Variants of a minibinder against a putative pre-16S rRNA nuclease

The starting design is a 73-residue minibinder that lays its first and third helices against a putative pre-16S rRNA nuclease from Pseudomonadota. All structures and outcomes here come from computational prediction, with no assay behind them.

Target sequence: MSLDQALSVPASQQSFLAFDFGLKRTGVAVGNRMLRQATPQATVVAEGDARFAHIEKRIKEWAPDALVVGVPFHPDGASHENTLRAQKFARQLRGRFGLNVYEVDERYSTTEAISAGAKDADAASACIILEQFLRSLP

Starting binder: PSPAEKAELIEFIIFSIEKLGRIFEMIVRMVREDMPGAGDGEVRREATRRYLKSPALHMTILQILLLIQKLNQ

A model of the two together, with the target as the first chain:
Amino acid sequence: MSLDQALSVPASQQSFLAFDFGLKRTGVAVGNRMLRQATPQATVVAEGDARFAHIEKRIKEWAPDALVVGVPFHPDGASHENTLRAQKFARQLRGRFGLNVYEVDERYSTTEAISAGAKDADAASACIILEQFLRSLP
Amino acid sequence: PSPAEKAELIEFIIFSIEKLGRIFEMIVRMVREDMPGAGDGEVRREATRRYLKSPALHMTILQILLLIQKLNQ
Repeated sequence: MSLDQALSVPASQQSFLAFDFGLKRTGVAVGNRMLRQATPQATVVAEGDARFAHIEKRIKEWAPDALVVGVPFHPDGASHENTLRAQKFARQLRGRFGLNVYEVDERYSTTEAISAGAKDADAASACIILEQFLRSLP
Repeated sequence: PSPAEKAELIEFIIFSIEKLGRIFEMIVRMVREDMPGAGDGEVRREATRRYLKSPALHMTILQILLLIQKLNQ
């Protein structure tokens, strides 16, 4: 398989913030390419434009080189409403912050292990998304 | 590490070192917005204070140290 143009993550991109998008709660994780590990961050509890003010604060706090967004699909790969919302969220991040934004297909994550009383399930889900992304990098 | 792996690690180290400067420049811009009447010396002192406490700086320094450690293994 050729190196996909969508897979080309420059060596200059070493640190990332990842998001598990939700309408009211957005899970956040931070990580770097060397460690291939994600650390949970406080969930953003905000809706609409207000969430982007919180995200901007996180971007200024961590100075990530790029962003990562989890995208949910139906099991057969078909889009549903939350697929479209996550994709729109990724476009808004690109437009507002001028950073590369990588989308991760959540069908291949192990999010089922988070269930059952996780203290911060949104942040834990963001960690899984980011670690999946980091494992895919050379 | 192989010679190719060492070259790659050195490239990552250089990018990370350059990022230290970019983080400071971002903080200087934030200070100027927060303190629009402040002179250059006051801006630099406040930016330095924020920089030394910045999680972005601390993560980048850790990354550089880990890369250097890996280069020497």

On binder helix 1, F12 and F15 cover the target loop around A11, K19 makes polar contacts near target D65, and M26 and M30 rest on target K60. Helix 3 begins with P55 and A56 against the end of a target helix, at E61 and W62. It continues through M59 and Q63 to L66, L67 and K70, which meet the target loop carrying M34 and L35. Each variant is made from the best design so far, called the parent, and every change is in the binder.

S54->Y puts a large aromatic residue in the loop before helix 3, where serine only grazes target E61. Predicted binding after this change is worse than that of the parent. The variant has no reliable pose, so its contacts cannot be read, but the ring may be too bulky so near the target helix.

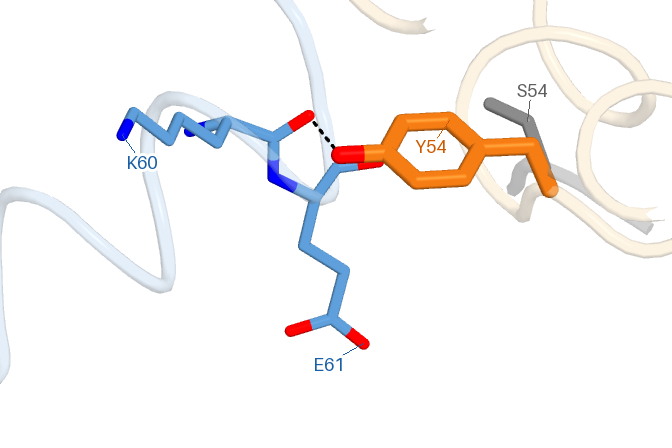
S54->Y beside target K60 and E61, with the old side chain gray, the new one orange and target residues blue. Only one of the repeated predictions is pictured each time, with dashes for its possible hydrogen bonds; some don't hold up in repeat predictions, and the text doesn't count them.

K19->M + L66->I alters both contacting helices. K19 forms a salt bridge with target D65, hydrogen bonds to target S15 and the A63 backbone, and lies against A63, while L66 touches target L35. With these changes, binding is expected to decrease sharply relative to the parent, and no dependable placement emerges. Methionine has neither lysine's charge nor its hydrogen bond donor, a plausible cause, although the isoleucine may also contribute.

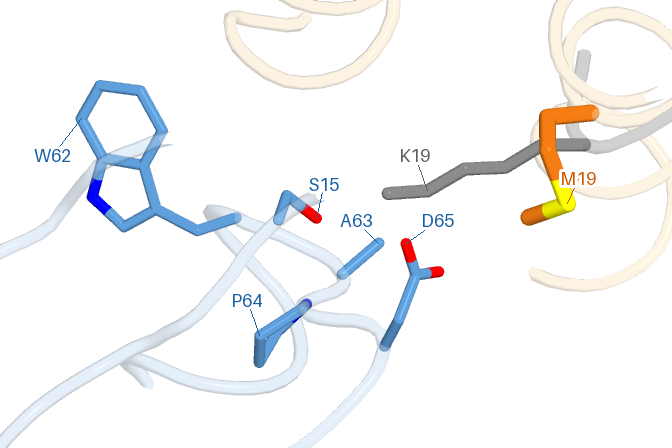
K19->M, overlaid on the parent's pose, among target S15, W62, A63, P64 and D65.

F15->N swaps the ring covering target A11 and S12 for a small amide. The modelled grip on the target neither tightens nor loosens appreciably, and the parent stays. N15 just brushes target S12, which suggests that the ring's packing is dispensable.

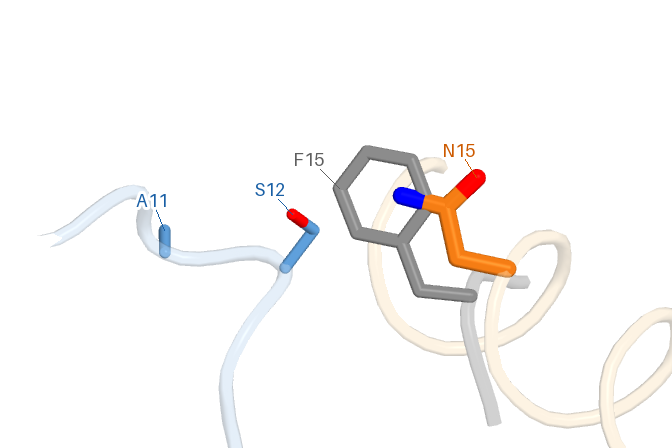
F15->N next to target A11 and S12.

S54->R + K70->F replaces the serine that skims target E61 and the lysine that leans on target M34. The predicted verdict is a loss. Arginine might in principle pair with glutamate, and phenylalanine suits a methionine neighbour, but the pose is too uncertain to show either contact or to say which change is responsible.

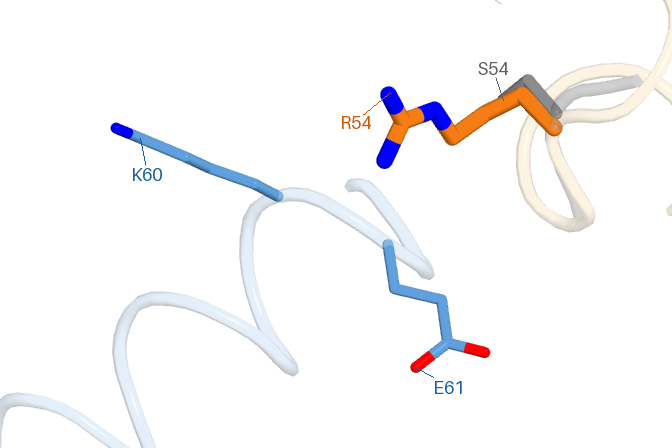
S54->R near target K60 and E61.

L9->M + F15->S changes a leucine with no consistent target contact and the ring over target A11 and S12. The binder bearing both is predicted to stick less well than the parent, and its position is unresolved. Since asparagine is tolerated at position 15, losing the ring seems an incomplete explanation. Serine itself or the new methionine may unsettle helix 1.

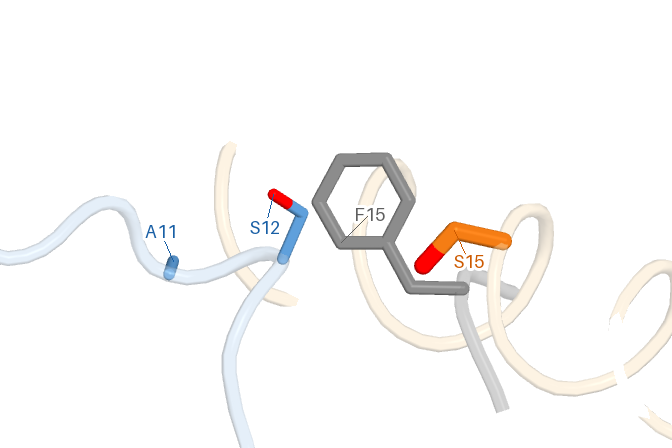
F15->S beside target A11 and S12.

L9->V shortens that same leucine, which has no regular partner on the target. This binder is computed to bind about as strongly as the parent and is not carried forward. V9 likewise makes no lasting contact. Far along the chain, binder K70 comes off target M34 with little apparent cost.

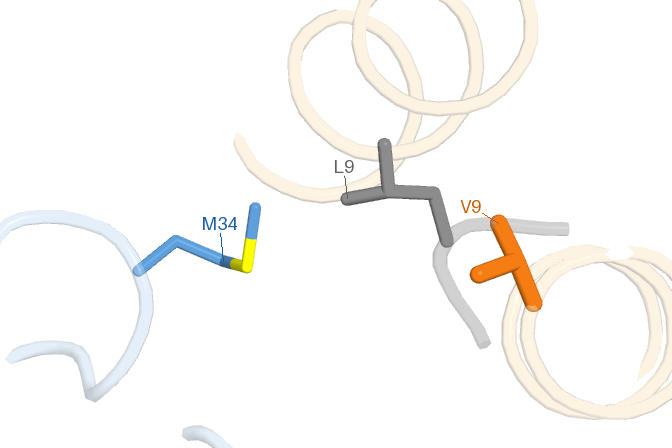
L9->V, with target M34 also drawn.

K19->R + A56->R replaces the lysine bridging to target D65 and an alanine tucked against target W62 and A63. The A56 backbone also hydrogen bonds to the backbone of target E61. Predicted binding after the pair is far worse than that of the parent, with no trustworthy pose. Position 19 keeps its charge, though with different geometry, while position 56 gains a long side chain where the backbones meet. Either could disrupt the fit.

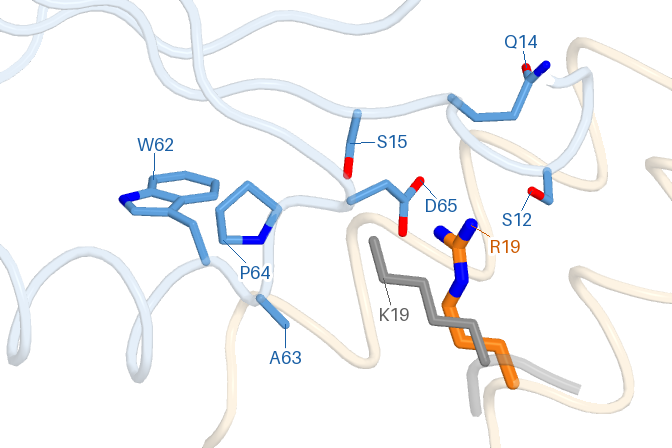
K19->R, superimposed on the parent's pose, with target residues including S15, A63 and D65.

Q63->R lengthens and charges the helix 3 residue that lies against target Q14. Binding is expected to fall steeply relative to the parent. The binder can no longer be placed with confidence, perhaps because the middle of the interface lacks room for arginine or a partner for its charge.

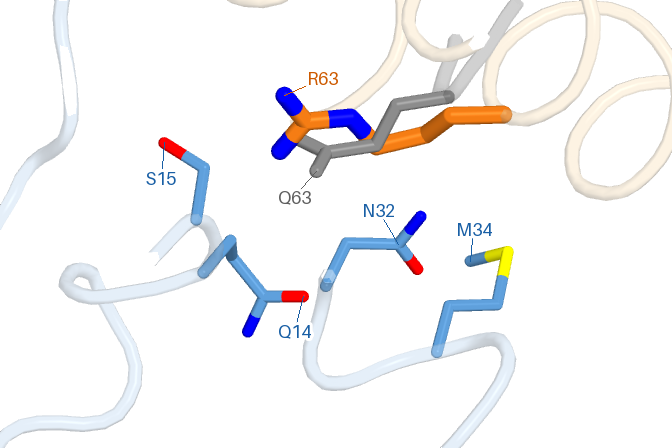
Q63->R among target Q14, S15, N32 and M34.

A56->L + L67->G enlarges the alanine beside target W62 and A63 and removes the side chain resting on target M34. The predicted grip loosens greatly, leaving no well-defined complex. Leucine may crowd the backbone contact with target E61, while glycine gives up hydrophobic packing and tends to destabilize a helix. This variant cannot separate the two effects.

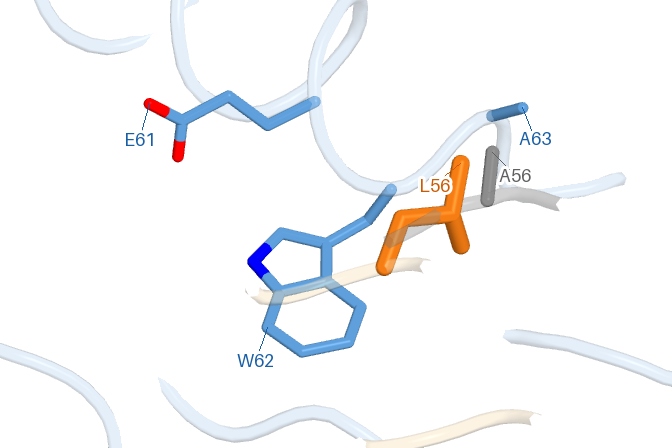
A56->L against target E61, W62 and A63.

A56->H changes only the alanine whose backbone bonds to target E61. The computed verdict is a large loss. There is no reliable pose to inspect, but the cost belongs to position 56 alone, where a ring probably prevents the two backbones from coming close.

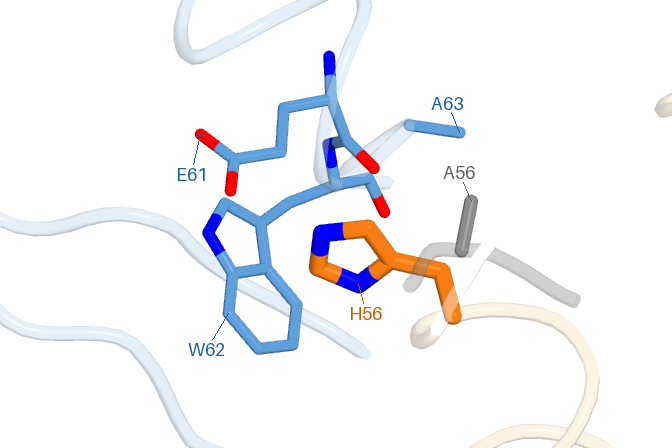
A56->H, laid onto the parent's pose, beside target E61, W62 and A63.

S54->K + Q63->N puts a positive charge where serine brushes target E61 and shortens the glutamine on target Q14. The binder bearing these is expected to stick worse than the parent, and its placement is uncertain. Tyrosine, arginine and lysine at position 54 have each appeared in a poorer variant, hinting that large residues fit badly there, though asparagine may share the blame here.

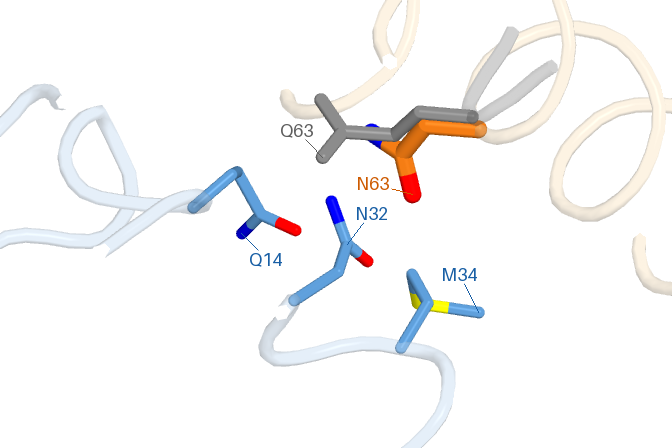
Q63->N near target Q14, N32 and M34.

L67->F exchanges the leucine on target M34 for an aromatic residue. Predicted binding after this change is better than that of the parent, and the variant becomes the new parent. F67 keeps the M34 contact and also reaches target Q14. Its broad face likely suits the flexible methionine while covering more of the adjoining surface.

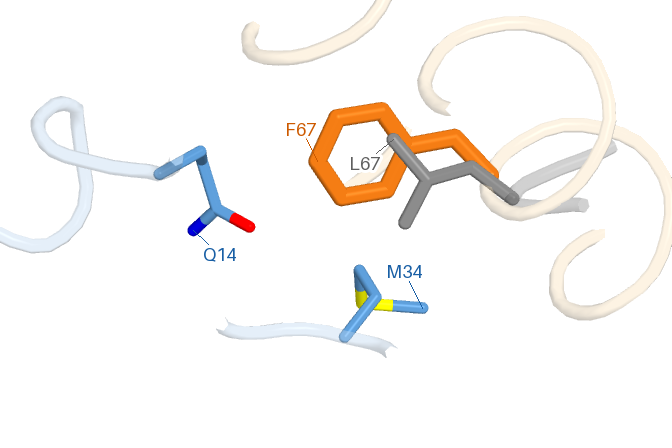
L67->F with target Q14 and M34.

K19->D + F67->D puts acids in place of the lysine paired with target D65 and the ring spanning target Q14 and M34. Binding is expected to drop far below that of the parent, and no credible pose remains. Both changes look unfavorable: D19 would face a like charge, and D67 would set a short, charged group against a nonpolar methionine. Their separate costs are unknown.

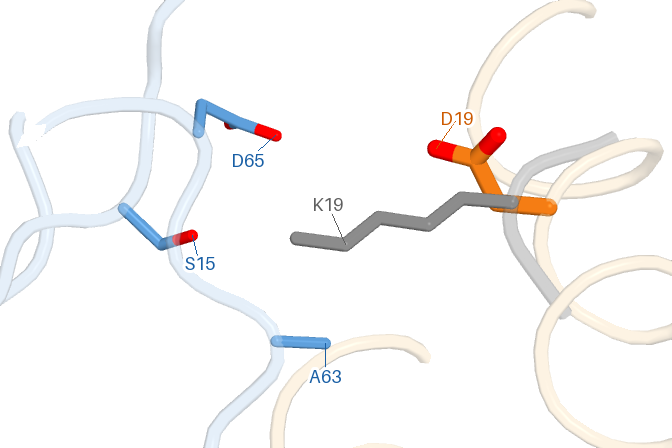
K19->D, overlaid on the parent's pose, facing target S15, A63 and D65.

A56->L, now on its own, replaces the alanine nestled among target E61, W62 and A63. The modelled grip loosens severely and the binder has no settled position. Leucine is thus damaging even with position 67 untouched. Its chemistry differs widely from histidine's, so their shared bulk is the likely problem.

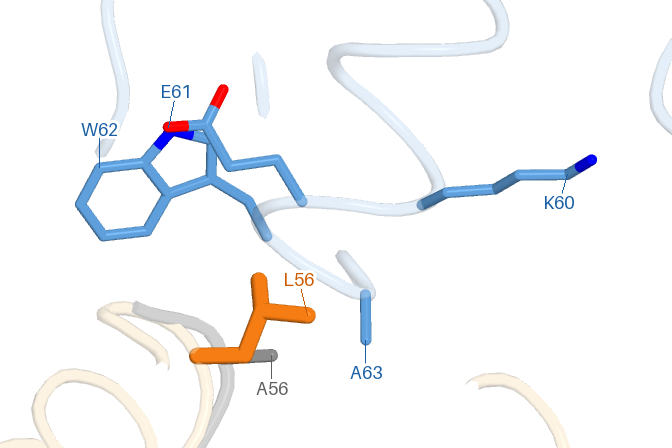
A56->L, superimposed on the parent's pose, with target K60, E61, W62 and A63.

A56->G + Q63->T trims two side chains on helix 3. In this parent, A56 still meets target E61, W62 and A63, and Q63 both touches target Q14 and hydrogen bonds to target N32. The predicted verdict is a large gain, and both changes join F67 in the parent. G56 keeps the backbone bond to E61 but gives up the packing on W62 and A63. T63 preserves the glutamine's contacts, and binder M59 now reaches target N32. Smaller side chains may let the helix seat more snugly, but neither change can be credited alone.

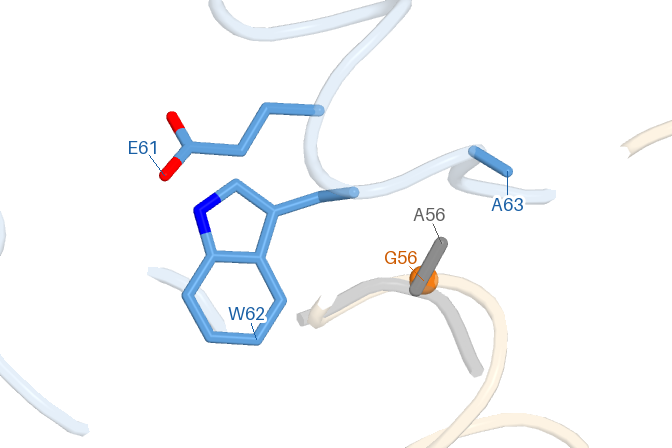
A56->G beside target E61, W62 and A63.

F12->L puts a smaller hydrophobic residue in place of a ring that, in this parent, lies on target A11 and S12. The binder bearing it is predicted to stick better than the parent, and the change is kept. L12 touches the same residues, so the contacts alone do not explain the gain. Leucine may fit the loop more comfortably or favor the binder's helix.

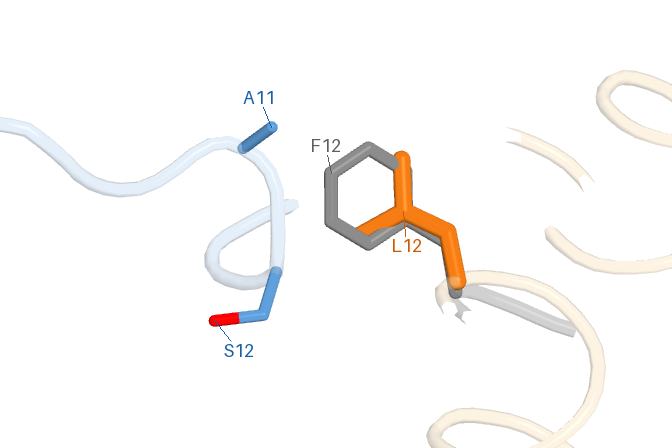
F12->L against target A11 and S12.

F15->T + K70->D replaces a ring that now rests on target S12 and a lysine that only skims target M34. This binder is computed to bind about as strongly as the parent, which is retained. T15 and D70 make only glancing contact with those same residues, while binder M59 shifts from target N32 to target S15 and V30. Both changed positions appear peripheral, unless their effects cancel.

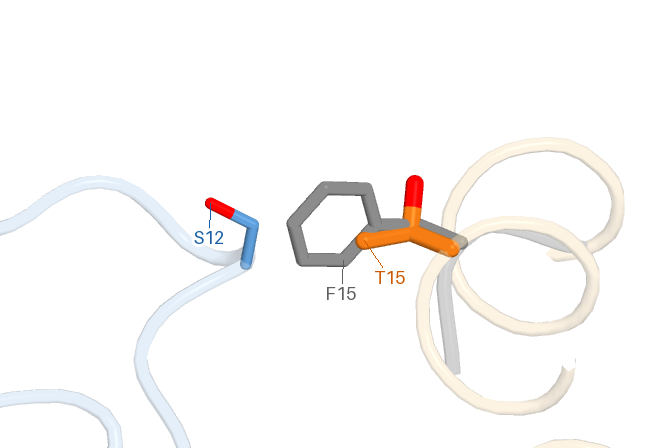
F15->T next to target S12.

L12->S makes the residue covering target A11 and S12 small and polar. Predicted binding after this change is worse than that of the parent. The new serine hardly reaches either residue. Binder E8 picks up target A11 and binder M59 adds target S15 and V30, but these contacts apparently do not make up for the lost hydrophobic cover.

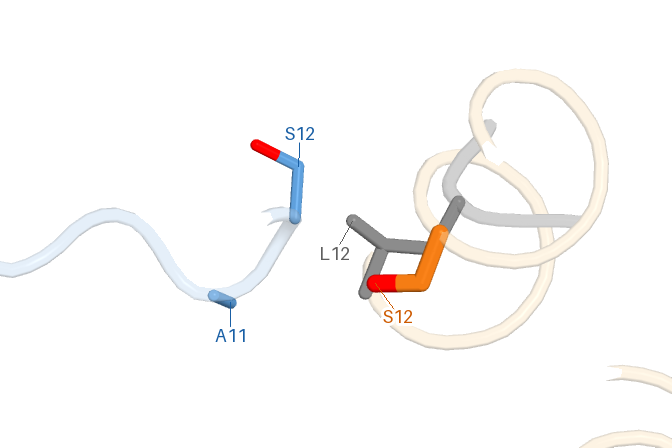
Binder L12->S beside target A11 and S12.

The best design overall carries F12->L + A56->G + Q63->T + L67->F. It ranks far above the starting design, and its interface is predicted with confidence.

Final binder: PSPAEKAELIELIIFSIEKLGRIFEMIVRMVREDMPGAGDGEVRREATRRYLKSPGLHMTILTILLFIQKLNQ

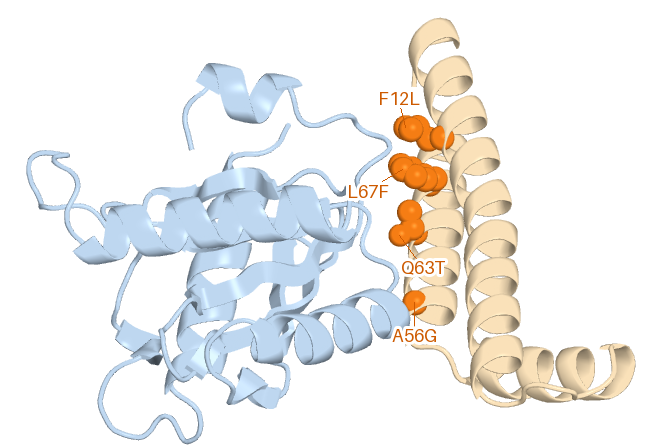
The final complex, with the target pale blue, the binder pale orange and side chains that differ from the start shown as orange spheres.

On binder helix 1, the predictions favor a medium-sized hydrophobic residue at position 12 over target A11 and S12, with leucine ahead of both phenylalanine and serine. They also favor keeping K19, which links target S15, A63 and D65. Every variant replacing it fares far worse, although each also carries a second change. Binder I23 on target A63, and M26 and M30 on target K60, complete this face but are untested.

On helix 3, the predictions favor a tiny residue at position 56, where the backbone bonds to target E61, and a compact polar one at 63 that can hydrogen bond to target N32. Glycine with threonine is the best pairing seen. Hydrophobic residues suit target M34 and L35, with leucine at binder position 66 and, more clearly, phenylalanine at 67, which also reaches target Q14. Binder P55 and M59 lie against target W62 and are never varied.

Binder positions 9, 15 and 70 tolerate some substitutions but show no predicted benefit. The changes to avoid are bulk at 56, arginine at 63 and serine at 12, and probably also large residues at 54 and glycine or aspartate at 67.